Antibody substitutions against a FeoC-like regulator

The target is a FeoC-like transcriptional regulator from Kushneria, or possibly one domain of it. The site is a mostly helical surface with adjoining loops, drawn from both ends of the sequence and a stretch in between.

Target sequence: MQSLDSLELAILTRLLNTGRHQRVYVKAIEFGVPDVEFTRAIRYLYKRGLIDAIWQEKATCRPLCRLFRRPCFDCCCGRITEHGLNVVMAG

Starting antibody Fv: VH: QVQLQESGPGLVKPSQTLSLTCSFSGFSSSTSNMDVGWIRQPSGKGLEWLAHIIAGIPIHYNPSLKSRLTISKDTSKNQVSLKITSVTAADTAVYFCARIHINRMSLYSWGQGTLVTVSS VL: DIQMTQSTSSLSASVGDRVTITCRASQSIRNYLNWYQQKPGKAVKLLIYWASTLQSGVPSRFSGSGSGTDYTLTISSLQQEDFATYFCQQEYRIPWTFGQGTKLEIK

Co-folded model of the target and the binder:
């Protein structure tokens, strides 16, 4: 079974615990990681269908790699999907 | 400030079940979660993560030990327990419980540890 | 499983020295790396999380750095109370594996 990293798990735990039928507001600063890593984790969970989320890309974040900048965000409104719940519960 | 204390049997015979308890003290209200991980350290060796229990998600176990481990919590006693079945000498270790930071998963506050020896 | 290797098992140093302890992961762990301090008879202490972020209450002489597979813990001016064993731990993939430890001893 493919495991999640600790940030991905923390985000899913937060969304699971705060109500599954309504999106809840979450901020990167709550997780103690740079905005670029928060953005990566949210996009990954969204792409895998584990969360349903909206965000607004604002300014470019400082990249982990200095070769280029990528759009990022420091917050989103999200909820866990039925698929995300199944993945977490299989754990 | 919440403090953790491990307790266990000290000595266990092979093939028996090892039962360990992590007790929380200084707990000021029922609103605090008992999010903990269990870690062990055999004598002169490194640390091995065993399991964690976090409110709202399923328990995760170290896959190499999953068939022998059971973690549970008792909120009425402010305790988290770990059971290890079918123990052998390889399970001799100091056992620690530690609090998990729910937003980072780091083990930010550890108990002092309790030695368990598996011996005939 | 991701193997964490601390190539130096024991390191001798004097009070006031700058000390560097290294940790290598068997694959990129993308800064999901913690450092812990262990002393005999004492509770293990979290020093650093997210590779470089200092845990609350930890002296500023401790710092973490690195990326990818290679990480370091640095003590800028060693104090008497810093003689201990130091472990790295990855949180990129379950199981959360630890390095074997580096024991820092008085020279």
């Amino acid at each position: 079974m493919q495991s999640l990293d600790s940030l991905e798990l923390a985000i899913l735990t937060r969304l699971l615990n705060t109500g599954r039928h309504q999106r809840v507001y979450v901020k990167a600063i709550e997780f103690g990681v740079p905005d670029v890593e928060f953005t990566r984790a949210i996009r990954y969970l969204y792409k895998r269908g584990l969360i349903d989320a909206i965000w607004q890309e604002k300014a470019t974040c400082r990249p982990l790699c200095r070769l280029f900048r990528r759009p990022c965000f420091d917050c989103c409104c999200g909820r866990i999907t039925e698929h995300g719940l199944n993945v977490v519960m299989a754990g | 400030q919440v403090q953790l204390q491990e307790s266990g049997p000290g000595l266990v015979k092979p093939s028996q079940t090892l039962s360990l308890t992590c007790s929380f003290s200084g707990f000021s209200s029922s609103t605090s979660n008992m999010d903990v991980g269990w870690i062990r350290q055999p004598s002169g060796k490194g640390l091995e993560w065993l399991a964690h229990i976090i409110a709202g998600i399923p328990i995760h176990y170290n896959p190499s030990l999953k068939s022998r481990l059971t973690i549970s919590k008792d909120t009425s006693k402010n305790q988290v327990s770990l059971k290890i079945t079918s123990v052998t000498a390889a399970d001799t270790a100091v056992y620690f419980c530690a609090r998990i930071h729910i937003n980072r998963m780091s083990l930010y506050s550890w108990g002092q540890g309790t030695l368990v020896t598996v011996s005939s | 499983d991701i193997q964490m290797t601390q190539s130096t098992s024991s390191l001798s140093a004097s009070v006031g020295d700058r000390v560097t302890i290294t940790c290598r992961a068997s694959q990129s762990i993308r800064n999901y790396l913690n450092w812990y301090q262990q002393k005999p008879g004492k509770a293990v202490k979290l020093l650093i999380y997210w590779a470089s972020t200092l845990q609350s209450g930890v002296p500023s002489r401790f710092s973490g750095s690195g990326s990818g597979t290679d990480y370091t813990l640095t003590i800028s001016s060693l104090q008497q109370e810093d003689f201990a064993t130091y472990f790295c731990q990855q949180e990129y993939r379950i199981p959360w594996t630890f390095g074997q430890g580096t024991k820092l001893e008085i020279k």

All structures and binding effects described here come from computation, and none has been measured in a laboratory. Numbering is sequential along each chain and follows no antibody scheme. Antibody residues are marked heavy or light, and residues without a chain name belong to the target. Each mutant is made from and compared with the template, the best design so far.

What happens on changing heavy isoleucine 57 to leucine and light tyrosine 32 to isoleucine? Heavy Ile57, in CDR-H2, rests against target Thr13 and Val88. Light Tyr32, in CDR-L1, contacts Asp5, Leu7 and Glu37 and hydrogen-bonds to Glu37 and Arg40. The mutant ranks far worse, and the template stays. No reliable bound structure emerges. Losing the tyrosine's ring and hydroxyl seems the more drastic change, but either substitution could contribute.

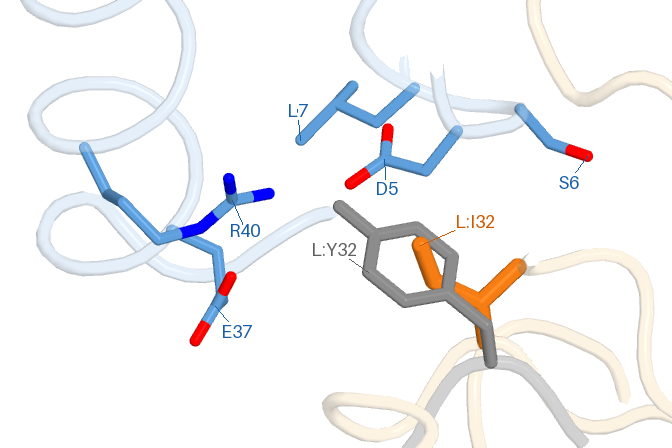
Light tyrosine 32 to isoleucine, with the old side chain gray, the new one orange, and target Asp5, Leu7, Glu37 and Arg40 blue. Only one of the repeated predictions is pictured each time, with dashes for its possible hydrogen bonds; a bond that most other predictions lack is treated as absent in the text.

How does the design respond to heavy isoleucine 102 to asparagine with light glutamate 91 to asparagine? Heavy Ile102, in CDR-H3, only grazes target Ala10, while light Glu91, in CDR-L3, lies against Ser6 and shares a backbone hydrogen bond with it. The calculation favors the pair, which becomes the template. Heavy Asn102 remains marginal to the interface, light Asn91 keeps a backbone hydrogen bond with Ser6, and light Tyr32 shifts its packing from Glu37 to Ser6. Removing a negative charge near the acidic Asp5 may help, although neither substitution is tested alone.

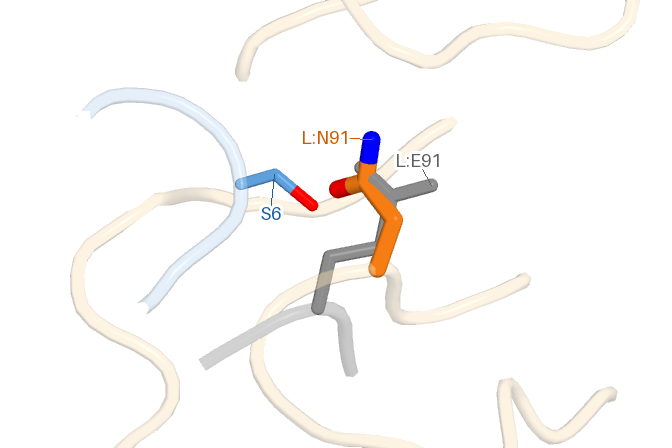
Light glutamate 91 to asparagine, beside target Ser6.

What follows from heavy methionine 105 to histidine and light tyrosine 32 to leucine? Heavy Met105, in CDR-H3, lies across target Ser6, Leu9 and Ala10. Light Tyr32 now contacts Asp5, Ser6 and Leu7 and hydrogen-bonds to Asp5 and Glu37. The result is a large predicted loss, with no dependable model of the complex. Leucine cannot supply the hydroxyl's bonds, and histidine may fit the helix less well than flexible methionine.

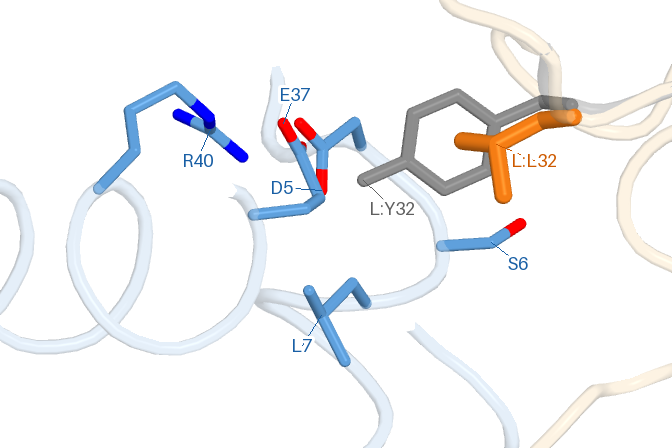
Light tyrosine 32 to leucine, laid onto the template's pose near target Asp5, Ser6, Leu7 and Glu37.

What does heavy asparagine 103 to valine do alone? This CDR-H3 asparagine sits against target Glu30 and Phe31 and hydrogen-bonds to the Glu30 backbone. Valine is strongly disfavored by the calculation, and the antibody cannot be placed with confidence. Though similar in size, valine is branched near the backbone and has no amide, which suggests that shape and polar bonding matter here.

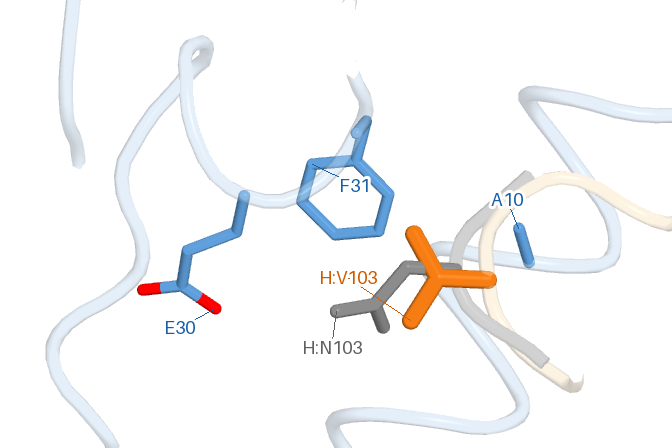
Heavy asparagine 103 to valine, with target Ala10, Glu30 and Phe31.

How do heavy glycine 56 to proline, heavy proline 58 to valine and light arginine 93 to tyrosine fare together? In CDR-H2, heavy Gly56 brushes target Leu16, Asn17 and Met89, and heavy Pro58 rests on Val88 and Met89. In CDR-L3, light Arg93 skims Gln2 through Asp5. This mutant ranks better, and all three substitutions enter the template. Heavy Pro56 meets Leu16, heavy Val58 spans Thr13 and Val88, and light Tyr93 lies along Ser3, Leu4 and Asp5. Heavy Ile54 takes over Leu9 and Thr13 from heavy Ile57, which also leaves Val88. A better nonpolar fit of CDR-H2 is plausible, but this comparison cannot divide the credit.

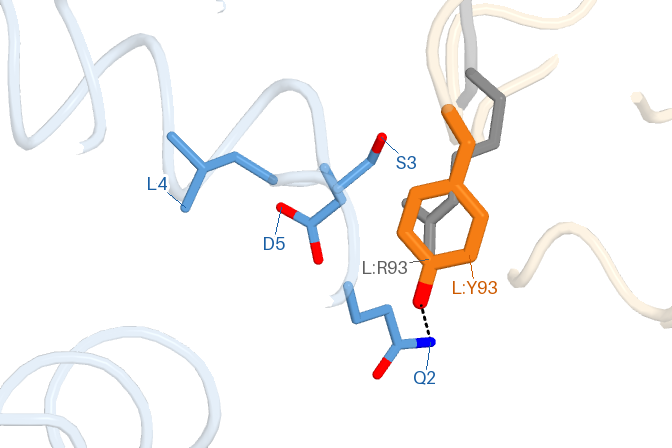
Light arginine 93 to tyrosine, alongside target Gln2, Ser3, Leu4 and Asp5.

What is the effect of heavy proline 56 to aspartate with light asparagine 91 to aspartate? The proline touches target Leu16, and the asparagine contacts and hydrogen-bonds to Ser6. The pair ranks worse and is dropped. Heavy Asp56 finds no lasting contact, leaving Leu16 to heavy Ile57. Light Asp91 retains backbone hydrogen bonding with Ser6, though light Tyr32 loses its contact there. A carboxylate is probably a poor neighbor for Leu16, and the one at light 91 may be repelled by the nearby Asp5.

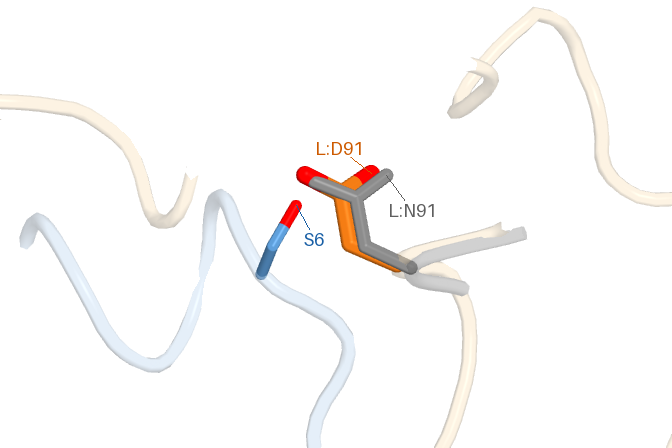
Light asparagine 91 to aspartate, next to target Ser6.

Where does light arginine 30 to isoleucine rank? This CDR-L1 arginine forms a salt bridge with target Glu37 but also sits near the like charge of Arg40. It ranks far worse than the template, and no trustworthy pose is found. The salt bridge, which isoleucine cannot make, appears to be worth more than any relief from repulsion.

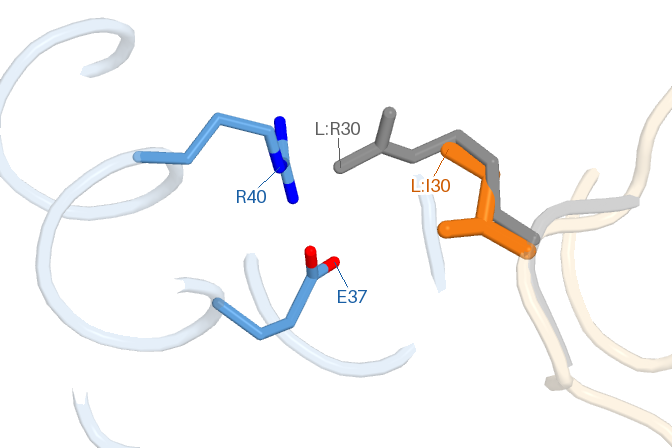
Light arginine 30 to isoleucine, laid onto the template's pose beside target Glu37 and Arg40.

What comes of heavy alanine 55 to serine and light tyrosine 92 to aspartate? Heavy Ala55, in CDR-H2, just reaches target Thr13 and Asn17, and light Tyr92, in CDR-L3, leans on Asp5. The predicted loss is large. Heavy Ser55 and light Asp92 make backbone hydrogen bonds with Asn17 and Ser6, respectively, and light Arg30 gains a salt bridge to Asp5. However, a negative charge now faces Asp5 in place of the aromatic ring, which likely outweighs those additions.

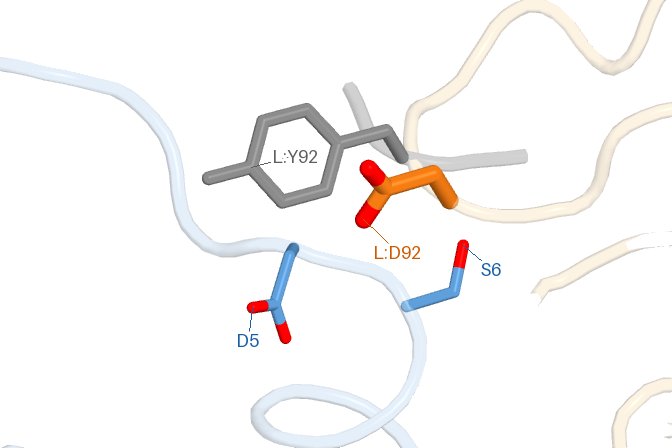
Light tyrosine 92 to aspartate, with target Asp5 and Ser6.

How does heavy asparagine 103 to proline compare with the template? The asparagine now hydrogen-bonds to target Arg14 as well as the Glu30 backbone, while touching Glu30 and Phe31. Proline is disfavored by the calculation. It keeps only the Phe31 contact, so, as with valine, the missing amide is a likely cause.

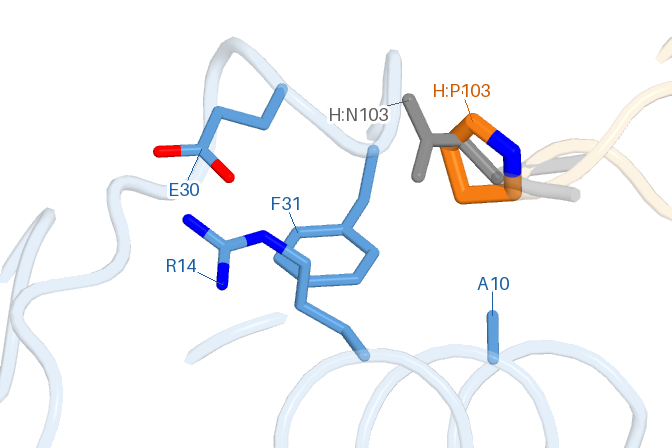
Heavy asparagine 103 to proline, among target Ala10, Arg14, Glu30 and Phe31.

What about light tyrosine 32 to tryptophan? In this template the tyrosine nestles against target Asp5, Ser6, Leu7 and Glu37, with a hydrogen bond to Glu37. The change brings a predicted loss. Tryptophan keeps Ser6 and Leu7 and reaches Val33, but gives up Asp5 and Glu37. Elsewhere, light Tyr92 gains a backbone bond with Ser6 and heavy Ile54 leaves Leu9. A larger ring apparently cannot replace a hydroxyl that suits these acidic neighbors.

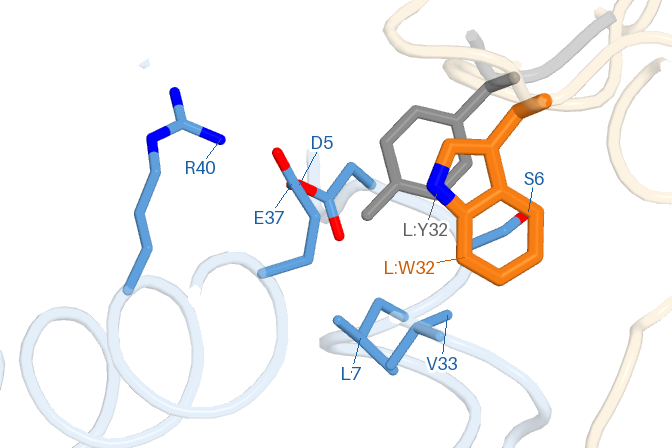
Light tyrosine 32 to tryptophan, with target Asp5, Ser6, Leu7, Val33 and Glu37.

What results from heavy isoleucine 54 to leucine, heavy asparagine 102 to arginine and light tyrosine 93 to phenylalanine? Heavy Ile54 contacts target Leu9 and Thr13, heavy Asn102 grazes Ala10 and Thr13, and light Tyr93 covers Ser3 through Asp5. The ranking is essentially unchanged, so the template stays. Heavy Leu54 keeps only Leu9, heavy Arg102 brushes Ala10 and Asn17, and light Phe93 preserves the tyrosine's contacts. Unless opposing effects cancel, these positions seem to allow some variation.

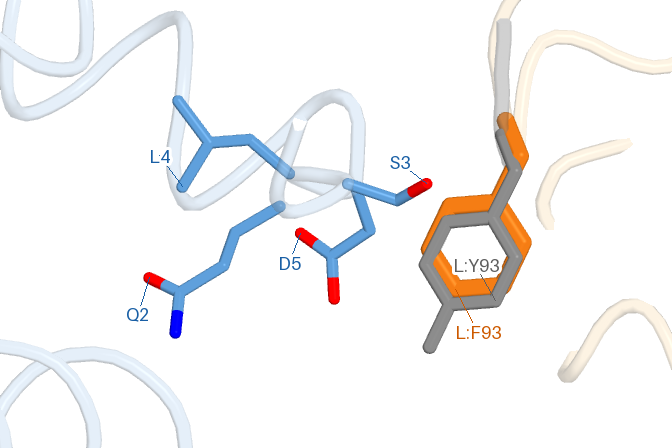
Light tyrosine 93 to phenylalanine, beside target Gln2 through Asp5.

How does a mutant with heavy arginine 104 to asparagine, light tyrosine 32 to leucine and light tryptophan 96 to asparagine fare? Heavy Arg104, in CDR-H3, lightly touches target Ser6 and Phe31, and light Trp96, in CDR-L3, grazes Ser6. Light Tyr32 links Asp5, Ser6 and Leu7 with Glu37. The calculation strongly disfavors the trio and yields no reliable complex. The tyrosine is the natural suspect, though the other two residues may support the shapes of their loops.

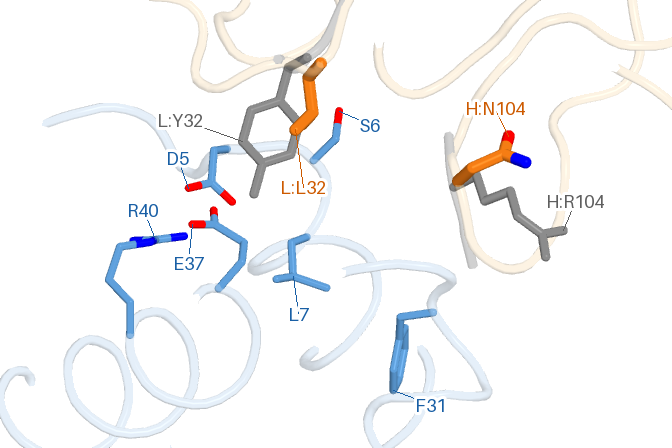
Light tyrosine 32 to leucine and heavy arginine 104 to asparagine, laid onto the template's pose near target Asp5, Ser6, Leu7, Phe31 and Glu37.

What do heavy asparagine 103 to tryptophan and light tryptophan 50 to valine do? The asparagine bonds to target Arg14 and the Glu30 backbone, while light Trp50, in CDR-L2, covers Val33, Pro34 and Glu37. Together they rank far worse. With no convincing pose to inspect, one can only infer that a bulky ring disrupts the polar site, that valine leaves too much surface uncovered, or both.

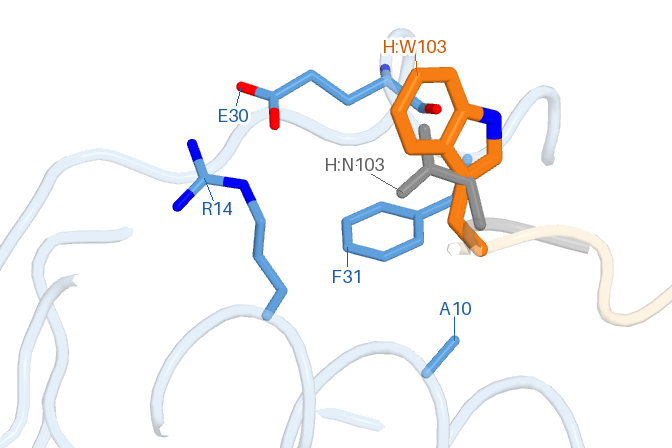
Heavy asparagine 103 to tryptophan, with target Ala10, Arg14, Glu30 and Phe31.

What happens with heavy methionine 105 to leucine, light tyrosine 32 to phenylalanine and light tryptophan 96 to histidine? The methionine spans target Ser6, Leu9 and Ala10, the tyrosine contacts Asp5 through Leu7 and bonds to Glu37, and the tryptophan skims Ser6. A large predicted loss follows. Heavy Leu105 retains only Ser6, and light Phe32 only Leu7. Heavy Ile54 also loses Leu9, and light Tyr93 loses Ser3. Light His96 and light Tyr92 gain hydrogen bonds with Ser6 and heavy Pro56 reaches Asn17, but the thinner packing and missing hydroxyl probably count for more.

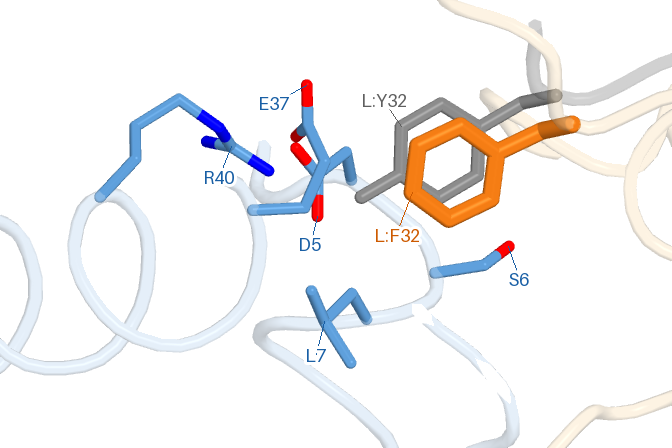
Light tyrosine 32 to phenylalanine, near target Asp5, Ser6, Leu7 and Glu37.

How does light arginine 30 to asparagine combine with light tyrosine 32 to tryptophan? Both original residues engage target Glu37, through a salt bridge and a hydrogen bond respectively. The combination ranks far worse, and its bound position is uncertain. Tryptophan alone costs less, which suggests that removing the salt bridge adds to the predicted loss.

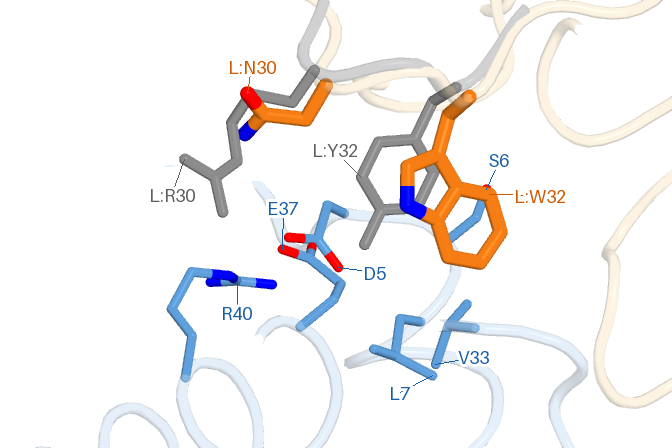
Light arginine 30 to asparagine and light tyrosine 32 to tryptophan, laid onto the template's pose near target Asp5, Leu7, Val33, Glu37 and Arg40.

What does light tyrosine 93 to arginine, a return to the starting residue, do? The tyrosine lies along target Ser3, Leu4 and Asp5. The outcome is a predicted gain, and this mutant becomes the template. Arginine only skims those residues, while light Asn91 adds a backbone-to-backbone bond with Ser6. Positive charge may suit the neighborhood of Asp5, although no salt bridge appears. The earlier gain that accompanied light Tyr93 therefore seems to come from the paired heavy substitutions at 56 and 58.

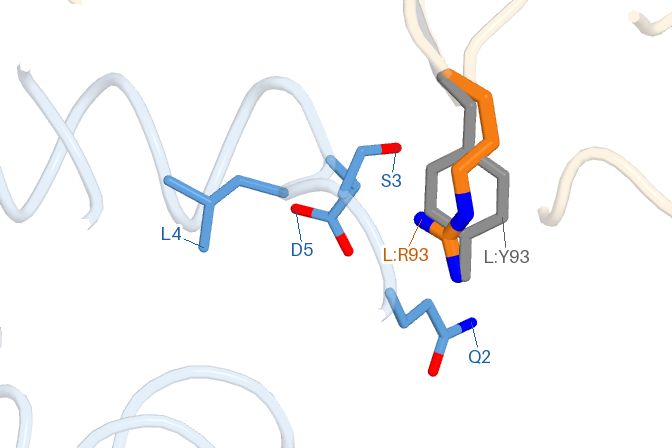
Light tyrosine 93 to arginine, with target Gln2, Ser3, Leu4 and Asp5.

What is the effect of heavy histidine 101 to asparagine? This CDR-H3 histidine has no persistent contact with the target. The mutant ranks about level and is not carried forward. Asparagine likewise stays clear of the target. Heavy Pro56 gains Asn17, light Arg93 gains Ser3 and heavy Ile54 loses Leu9, with no apparent net effect.

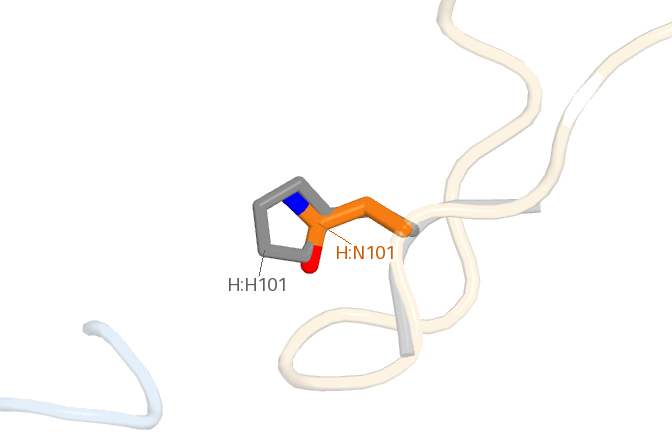
Heavy histidine 101 to asparagine, with no target residue close enough to be drawn.

How do heavy alanine 55 to asparagine and heavy methionine 105 to histidine fare? The alanine now makes a backbone hydrogen bond with target Asn17, and the methionine covers Ser6, Leu9 and Ala10. The calculation disfavors the pair. Heavy Asn55 still hydrogen-bonds to Asn17 and heavy His105 touches the same residues as methionine, while heavy Ile54 loses Leu9. The contacts explain little here, though a polar ring may match Leu9 and Ala10 less well.

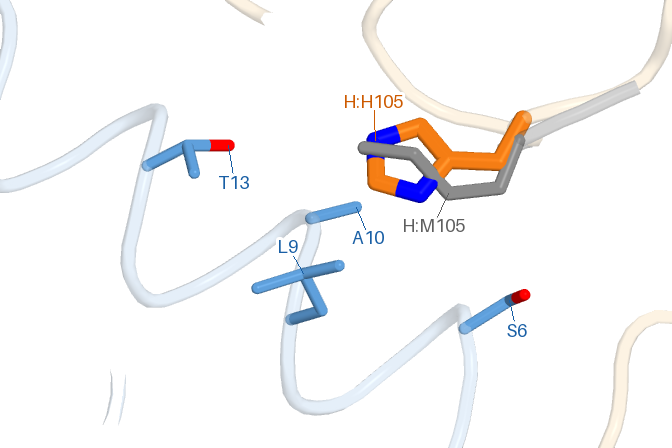
Heavy methionine 105 to histidine, against target Ser6, Leu9, Ala10 and Thr13.

The best design overall is the template with light Arg93 restored. It carries heavy glycine 56 to proline, heavy proline 58 to valine, heavy isoleucine 102 to asparagine and light glutamate 91 to asparagine. It ranks far better than the start, and its interface is predicted with confidence.

Its sequence: VH: QVQLQESGPGLVKPSQTLSLTCSFSGFSSSTSNMDVGWIRQPSGKGLEWLAHIIAPIVIHYNPSLKSRLTISKDTSKNQVSLKITSVTAADTAVYFCARIHNNRMSLYSWGQGTLVTVSS VL: DIQMTQSTSSLSASVGDRVTITCRASQSIRNYLNWYQQKPGKAVKLLIYWASTLQSGVPSRFSGSGSGTDYTLTISSLQQEDFATYFCQQNYRIPWTFGQGTKLEIK

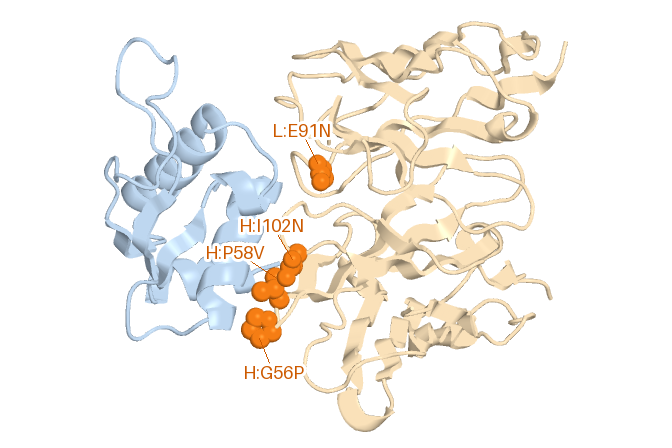
The whole final complex, with the target pale blue, the antibody pale orange and the side chains that differ from the start as orange spheres.

The predictions favor a binder that meets target Glu37 with both a positive charge at light 30 and a tyrosine at light 32, and that offers an asparagine at heavy 103 to Arg14 and the Glu30 backbone. They also prefer arginine to tyrosine at light 93. Single substitutions support each of these preferences.

With less certainty, since the evidence comes from combined changes, they favor methionine at heavy 105 across Ser6, Leu9 and Ala10, and nonpolar proline and valine at heavy 56 and 58 against Leu16, Thr13 and Val88. The same holds for a neutral asparagine at light 91 by Ser6, tyrosine at light 92 by Asp5, and tryptophan at light 50 over Val33 and Pro34. Heavy 101 and 102 appear more permissive. The predictions argue against placing acidic side chains near Asp5 or Leu16, and against trading the polar partners of Glu37 and Glu30 for nonpolar or bulkier residues.